User: The target is a DUF6894 domain-containing protein from an unclassified Methylobacterium.

Target sequence: MPRFYFDFQTDSLRLDDEEGFEWESLETGRREALRTLGEIAKEALSKGNEQTLNASIRDVDGRVAYTATVTVTGTWHQASIEPVSRPRERG

Starting antibody Fv, numbered sequentially along each chain: VH: EVQLLESGGGLVQPGGSLRLSCAASGLTFEAYGMTWVRQAPGKGLEWVSGISWLGVDTYYADSVKGRFTISRDNSKNTLYLQMNSLRAEDTAVYYCAKEMIIFRSFDYWGQGTLVTVSS VL: DIQMTQSPSSLSASVGDRVTITCRSSQGIEYYLAWYQQKPEKAPQSLIYAASNLRSGVPSRFSGSGSGTDFTLTISNLQPEDFATYYCQQYDSYPLTFGGGTKVEIK

Computed backbone of the complex, before any changes:
């Protein structure tokens, strides 16, 4: 079973996976990388209007097998200079 | 090397409050979700609360919901648990734990801090 | 909530034995299952994640298997340092839940 490594990068963070993961297929790894990237993106939206988030899957030799990128671009229109933020409601 | 160090445990009366802290080092703290797990004397492990890497999402076991508040200060590499309205059944060793980036399993644990709730 | 049923609750074994611990979830959790080892008066330590992946530094005599609802931790050639309590944990959905633990004792 091949071992793959999941690396993530945001505008302010870089994480290189040193543990890795053995999957039955690269498709399962792709699914998990995208799921994780989605979780990170969901939260990162609270940080501002421009975010770039990357995930990659690499093999033991460092060869990249898959990459995914999420970009968020928000634009204010002439109603305000400083946007109003809402605190997250919690259960 | 990743190190997690809990503090703030002690003896408190029922109805009282305590604030636990977990100081983290040897990692990029703000990249990871964090969790509190407790263990009553002689008993098994019980998940208490979790918090996402930026603190936007928080999660609680039903047994503590409304009484405990998890928080984090990423500038201080510190996780917190505010415990209010403490009950005898909250008596336990409280561990902080680091989640893996992909999974919500816990790859590093602190040594624990004891909370005792009794009159 | 997903209940995790772990069995046996305790077992006695000798050094060199092969022991098997099972964990069953009350609903399907795919492979979102971890195993932890805890020695007396110590914090738990991660052994296995994603049902079958050994944490770096964990001896190869430990193995995990299963998916869906039925999972197994196997220790082959049991060593003195393996006498401990073992917990499974699901992380498919909140609340995260642990099995009741299996204490492995020296015979």
């Amino acid at each position: 079973m091949p071992r793959f490594y999941f690396d993530f990068q945001t505008d302010s963070l870089r994480l290189d996976d040193e543990e890795g993961f053995e999957w039955e297929s690269l498709e399962t790894g792709r699914r998990e990388a995208l799921r994780t990237l989605g979780e990170i993106a969901k939260e990162a939206l609270s940080k501002g209007n421009e975010q770039t988030l990357n995930a990659s899957i690499r093999d033991v030799d460092g060869r990249v097998a898959y990459t995914a990128t999420v970009t968020v671009t928000g634009t204010w229109h002439q109603a305000s200079i400083e946007p109003v933020s809402r605190p997250r409601e919690r259960g | 090397e990743v190190q997690l160090l809990e503090s703030g445990g002690g003896l408190v009366q029922p109805g009282g409050s305590l604030r636990l802290s977990c100081a983290a080092s040897g990692l990029t703290f703000e990249a990871y979700g964090m969790t509190w797990v407790r263990q009553a004397p002689g008993k098994g492990l019980e998940w208490v609360s979790g918090i996402s890497w930026l603190g936007v999402d928080t999660y609680y076991a039903d047994s503590v919901k409304g009484r405990f508040t998890i928080s984090r200060d990423n500038s201080k590499n510190t996780l917190y648990l505010q415990m209010n309205s403490l009950r005898a059944e909250d008596t336990a060793v409280y561990y902080c734990a680091k989640e893996m980036i992909i999974f919500r399993s816990f790859d590093y644990w602190g040594q624990g801090t004891l909370v005792t709730v009794s009159s | 909530d997903i209940q995790m049923t772990q069995s046996p609750s305790s077992l006695s074994a000798s050094v060199g034995d092969r022991v098997t611990i099972t964990c069953r979830s009350s609903q399907g959790i795919e492979y979102y299952l971890a195993w932890y080892q805890q020695k007396p008066e110590k914090a738990p330590q991660s052994l296995i994640y994603a049902a079958s992946n050994l944490r770096s530094g964990v001896p190869s005599r430990f193995s995990g298997s299963g998916s869906g609802t039925d999972f197994t931790l196997t220790i082959s050639n049991l060593q003195p340092e393996d006498f401990a309590t073992y917990y499974c944990q699901q992380y498919d959905s909140y609340p995260l839940t642990f099995g009741g633990g299996t204490k492995v004792e020296i015979k």

Every structure and binding outcome here is computed, not measured.

What happens with leucine in place of heavy-chain Ile101 and methionine in place of heavy-chain Ile102?

Reply: Ile101 touches target Phe8 and Leu15; Ile102 touches target Phe6 and Phe8. Predicted binding is stronger, and this mutant becomes the parent sequence. Those contacts persist, while Met102 adds target Glu32 and Thr36 and a backbone hydrogen bond to Arg35. Methionine's reach may help, though neither mutation is tested alone.

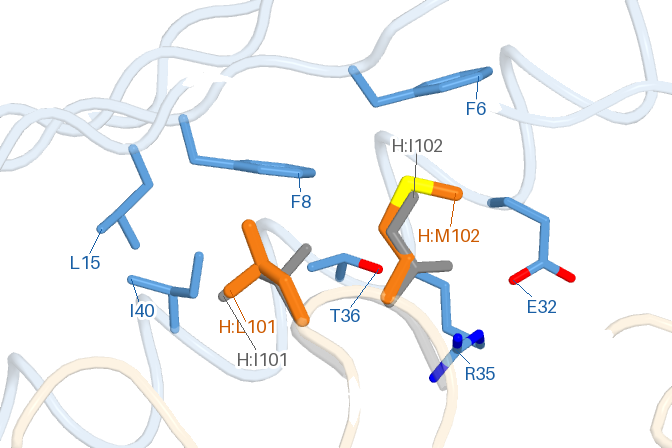
Heavy-chain Leu101 and Met102 near target Phe6, Phe8 and Leu15, with old side chains gray, new ones orange and target residues blue. The close-ups each come from a single predicted structure, whose polar contacts are dashed; the text follows the consensus of the predictions, so the two can differ.

User: And proline in place of heavy-chain Arg104, with glutamine in place of light-chain Asn53?

Reply: Arg104 has no steady contact; Asn53 hydrogen-bonds to target Arg3 and the Glu22 backbone. Predicted affinity falls. Glutamine keeps only Glu22, and heavy-chain Met102 loses target Phe8. Proline makes no contact but may distort its loop.

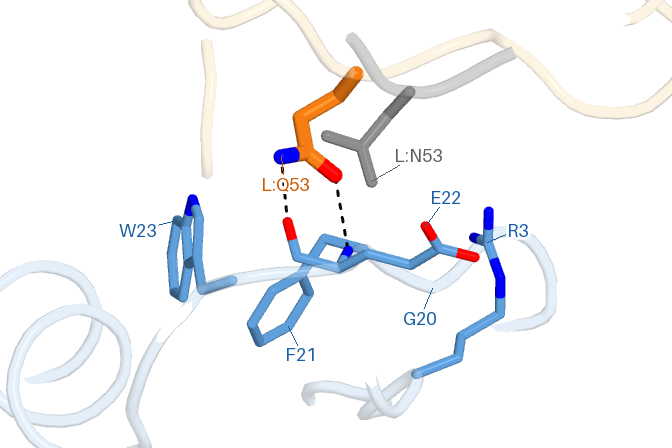
Glutamine in place of light-chain Asn53, near target Arg3 and Glu22.

User: What about isoleucine in place of heavy-chain Thr28 and threonine in place of heavy-chain Ser52?

Reply: Thr28 grazes target Leu13, and Ser52 hydrogen-bonds to target Glu43. Predicted binding is about the same, so the parent sequence stays. Isoleucine only brushes the target, while threonine preserves the hydroxyl and the bond.

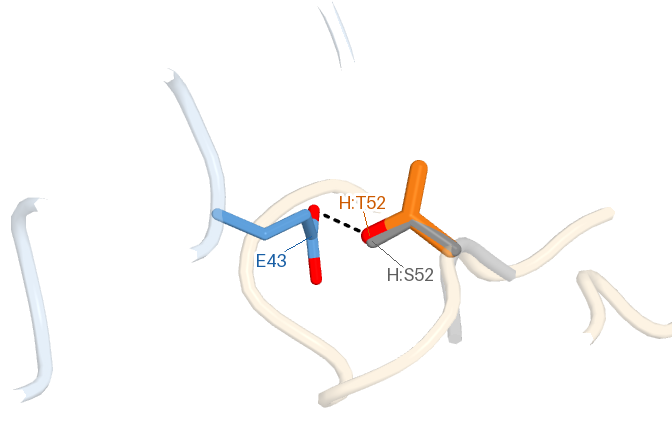
Threonine in place of heavy-chain Ser52, beside target Glu43.

User: Serine in place of heavy-chain Trp53, with asparagine in place of light-chain Ser52?

Reply: Trp53 rests against target Ile40 and Glu43; Ser52 skims target Glu22 and Trp23. The mutant performs similarly in silico and is not kept. Neither replacement makes much contact, suggesting that the large ring is dispensable.

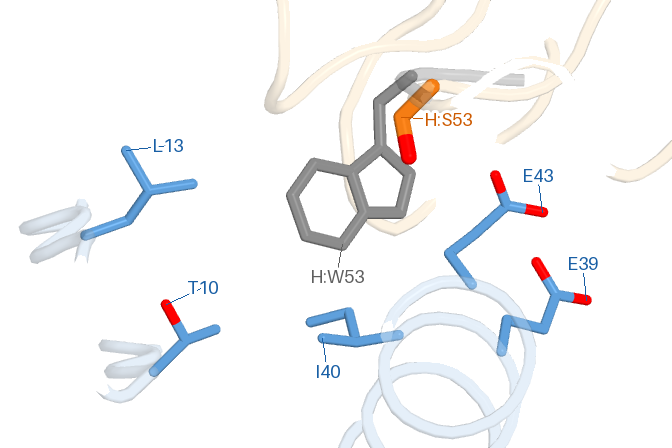
Serine in place of heavy-chain Trp53, near target Ile40 and Glu43.

User: Tyrosine in place of heavy-chain Trp53, and histidine in place of light-chain Tyr31?

Reply: Trp53 meets target Ile40 and Glu43. Tyr31 lies against target Phe21, Trp23 and Thr28 and hydrogen-bonds to Arg31 and Glu32. This pair is predicted to weaken binding. Tyr53 retains tryptophan's partners, but the smaller histidine keeps only the Glu32 bond, making it the likelier cause.

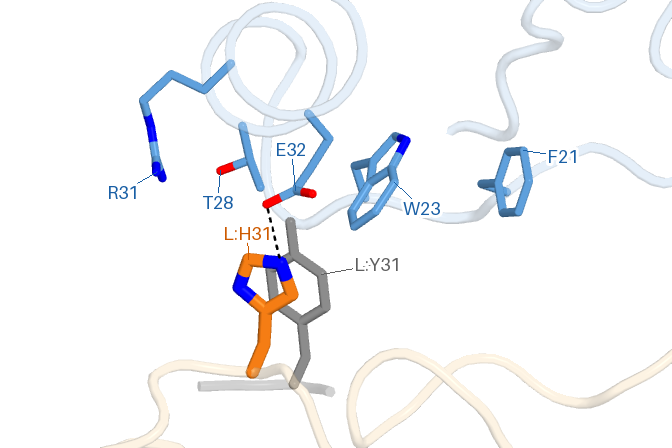
Histidine in place of light-chain Tyr31, near target Trp23 and Glu32.

User: How about threonine in place of heavy-chain Val56 and glutamate in place of light-chain Asp92?

Reply: Val56 touches target Glu43; Asp92 has no stable partner. Predicted affinity hardly moves, and the parent sequence stands. Threonine adds hydrogen bonds to Glu43, perhaps merely replacing bonds to water, and Glu92 scarcely reaches target Arg35.

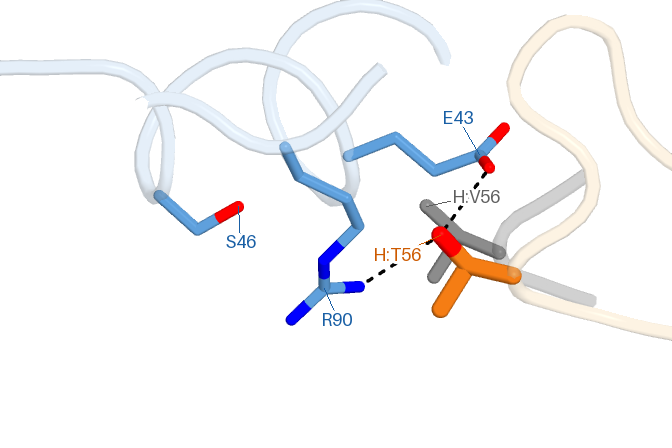
Threonine in place of heavy-chain Val56, near target Glu43 and Ser46.

User: Glutamate in place of heavy-chain Leu54, with glycine in place of heavy-chain Leu101?

Reply: Leu54 contacts target Glu43 and Lys47; Leu101 covers target Phe8 and Leu15. By the model, this mutant is far less likely to bind. Glu54 adds a salt bridge to Lys47, but glycine loses both hydrophobic contacts, which probably outweighs it.

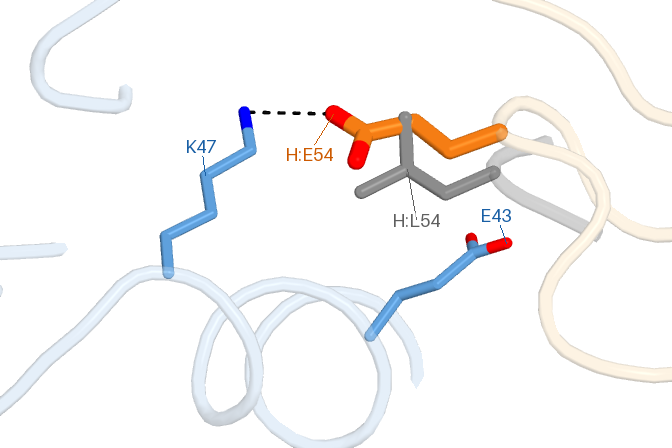
Glutamate in place of heavy-chain Leu54, beside target Glu43 and Lys47.

User: What about threonine in place of heavy-chain Ser52 with serine in place of heavy-chain Trp53?

Reply: Ser52 bonds to target Glu43, and Trp53 leans on that residue and Ile40. Predicted affinity rises, making this the new parent sequence. Threonine keeps the bond, while serine only grazes Glu43. Heavy-chain Thr28 now settles against target Leu13, and light-chain Tyr49 against target Glu19. Neither mutation helped in its earlier pairing, so together they may seat the antibody better.

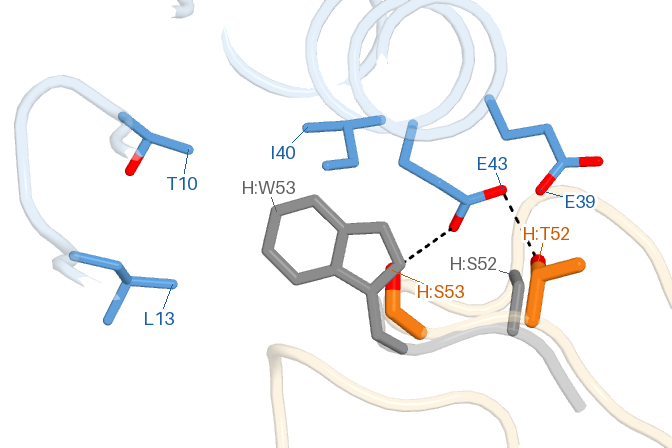
Heavy-chain mutations to Thr52 and Ser53, near target Ile40 and Glu43.

User: On this background, proline in place of heavy-chain Arg104 and glutamine in place of light-chain Asn53?

Reply: Arg104 now sits near the like-charged target Arg35, and Asn53 bonds to the target Glu22 backbone. The pair again underperforms in silico. Glutamine keeps that bond and proline removes the repulsion, but heavy-chain Met100 again loses target Glu19, consistent with an altered loop.

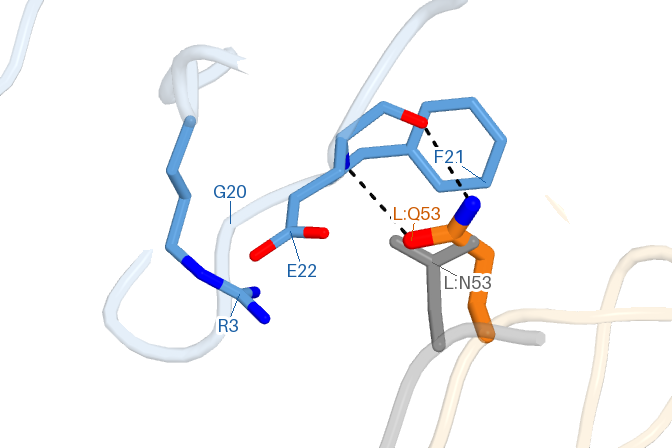
Glutamine in place of light-chain Asn53, near target Phe21 and Glu22.

User: Glutamine in place of light-chain Asn53, with histidine in place of light-chain Tyr91?

Reply: Asn53 holds target Glu22; Tyr91 has no lasting contact. Predicted binding is essentially unchanged, and neither mutation is kept. Glutamine preserves the hydrogen bond and histidine finds no partner. This tolerance points toward proline as the earlier problem.

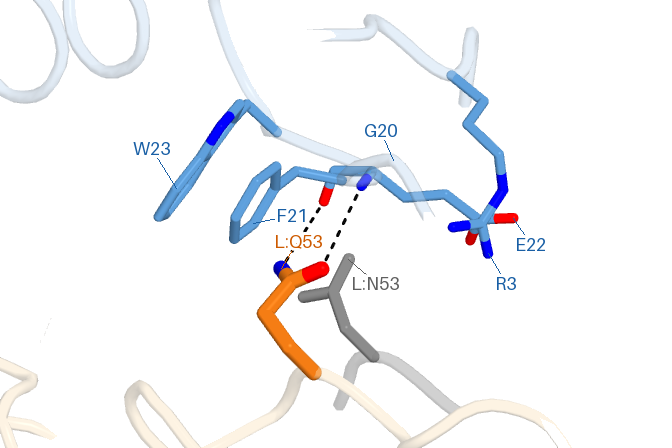
Glutamine in place of light-chain Asn53, near target Glu22 and Trp23.

User: Tyrosine in place of heavy-chain Asp57, and isoleucine in place of heavy-chain Met102?

Reply: Asp57 forms a salt bridge with target Lys42, close to Glu43; Met102 touches target Phe6, Phe8, Glu32 and Thr36. Predicted binding is weaker. Tyrosine trades the bridge for packing, and isoleucine loses Glu32 and Thr36, though it gains a backbone bond to target Arg35. Either loss could matter.

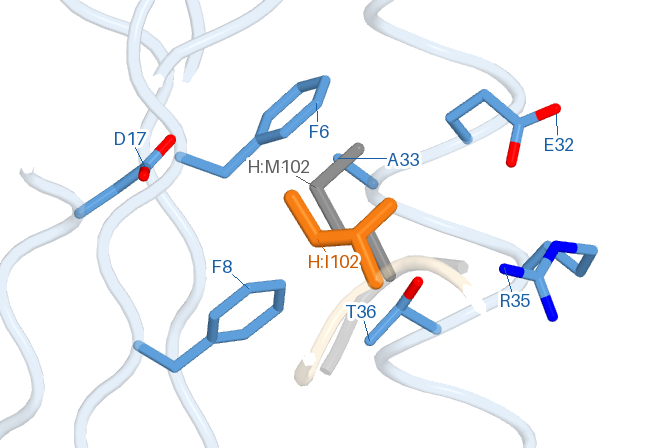
Isoleucine in place of heavy-chain Met102, near target Phe6, Phe8 and Thr36.

User: And valine in place of heavy-chain Leu101, with glutamine in place of light-chain Asn53?

Reply: Leu101 sits on target Phe8 and Leu15, and Asn53 on target Glu22. The model rates this mutant less likely to bind. Both replacements keep those partners, but light-chain Tyr31 loses target Phe21. That loss also appeared in the neutral glutamine mutant, so the contacts explain little; the shorter valine may fit less snugly.

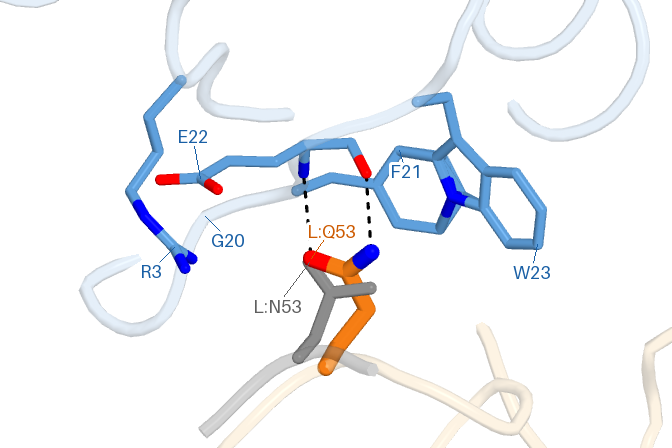
Glutamine in place of light-chain Asn53, beside target Phe21 and Glu22.

User: Glutamine in place of heavy-chain Leu101 and glutamate in place of heavy-chain Met102?

Reply: Together the old residues cover target Phe6, Phe8 and Leu15. Predicted affinity falls sharply. The replacements still reach that patch, but burying polar groups there is probably costly, and Glu102 approaches the negative target Asp17.

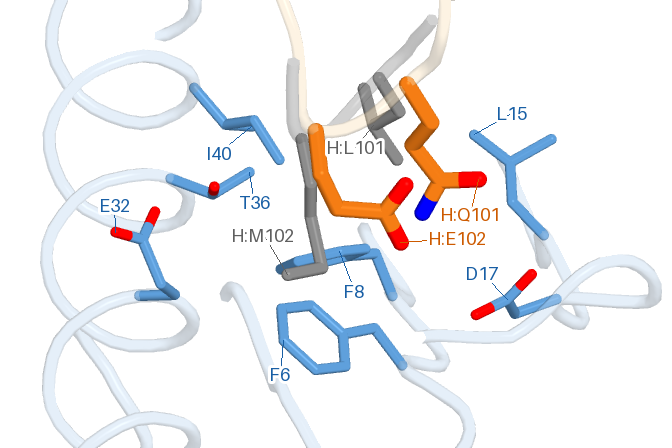
Heavy-chain mutations to Gln101 and Glu102, near target Phe6, Phe8 and Asp17.

User: Glutamine in place of heavy-chain Met102, with glutamate in place of light-chain Tyr32?

Reply: Met102 spans target Phe6, Phe8, Glu32 and Thr36, and Tyr32 hydrogen-bonds to that same glutamate. The mutations are predicted to weaken binding greatly. Glutamine gains target Phe21 but loses Phe8 and Glu32. The new glutamate pairs with target Arg35, while the tyrosine's bond disappears, as does the bridge from light-chain Glu30 to target Arg31. Both mutations plausibly sacrifice useful packing.

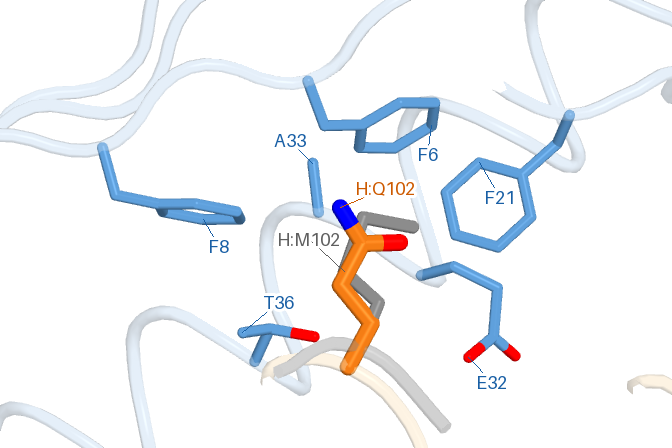
Glutamine in place of heavy-chain Met102, near target Phe6, Phe21 and Thr36.

User: Tyrosine in place of heavy-chain Asp57, with aspartate in place of light-chain Glu30?

Reply: Asp57 pairs with target Lys42, and Glu30 with target Arg31. This mutant underperforms in silico. Asp30 keeps its salt bridge, whereas tyrosine only lies against target Lys42 and Glu43. Both Tyr57 mutants fare worse, suggesting that the charge at this position matters.

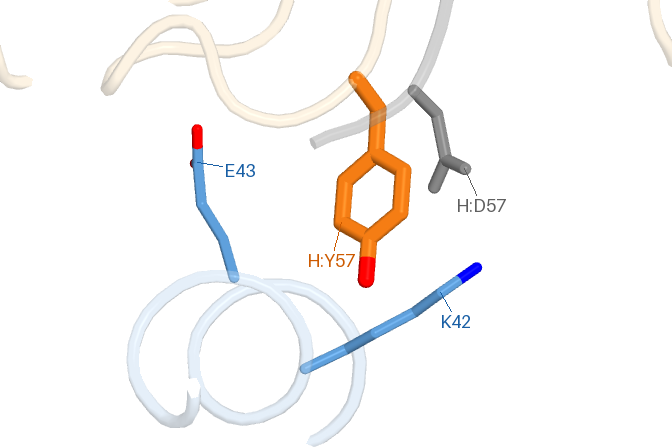
Tyrosine in place of heavy-chain Asp57, beside target Lys42 and Glu43.

User: Which design is best overall, and what does this target want?

Reply: The best predicted binder adds heavy-chain Thr52, Ser53, Leu101 and Met102 to the starting design: VH: EVQLLESGGGLVQPGGSLRLSCAASGLTFEAYGMTWVRQAPGKGLEWVSGITSLGVDTYYADSVKGRFTISRDNSKNTLYLQMNSLRAEDTAVYYCAKEMLMFRSFDYWGQGTLVTVSS VL: DIQMTQSPSSLSASVGDRVTITCRSSQGIEYYLAWYQQKPEKAPQSLIYAASNLRSGVPSRFSGSGSGTDFTLTISNLQPEDFATYYCQQYDSYPLTFGGGTKVEIK

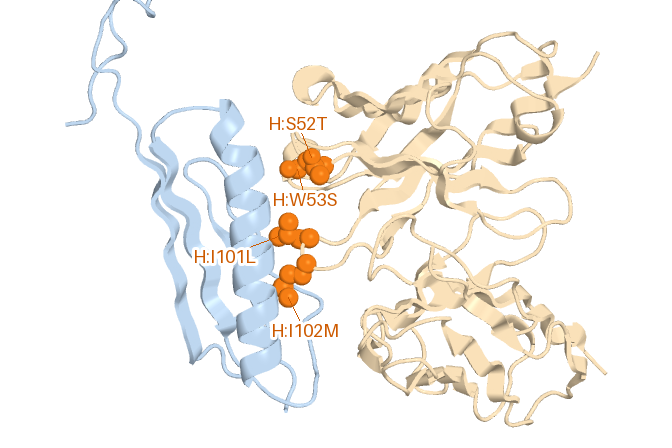
The final complex, with the target pale blue, the antibody pale orange and mutated side chains as orange spheres.

The predictions favor sizeable hydrophobic side chains at heavy-chain 101 and 102, preferably leucine and methionine, against target Phe6, Phe8 and Leu15. They also favor light-chain Tyr31 and Tyr32, which combine aromatic packing with hydrogen bonds to target Glu32. Near target Lys42 and Glu43, they prefer the small, polar heavy-chain pair Thr52 and Ser53, plus an acidic residue at heavy-chain 57.

They disfavor shrinking heavy-chain 101, putting polar groups at 101 or 102, placing proline at 104, and replacing those two light-chain tyrosines. Added salt bridges do not appear to repay lost packing. Because all mutations come in pairs, these single-position preferences remain inferences.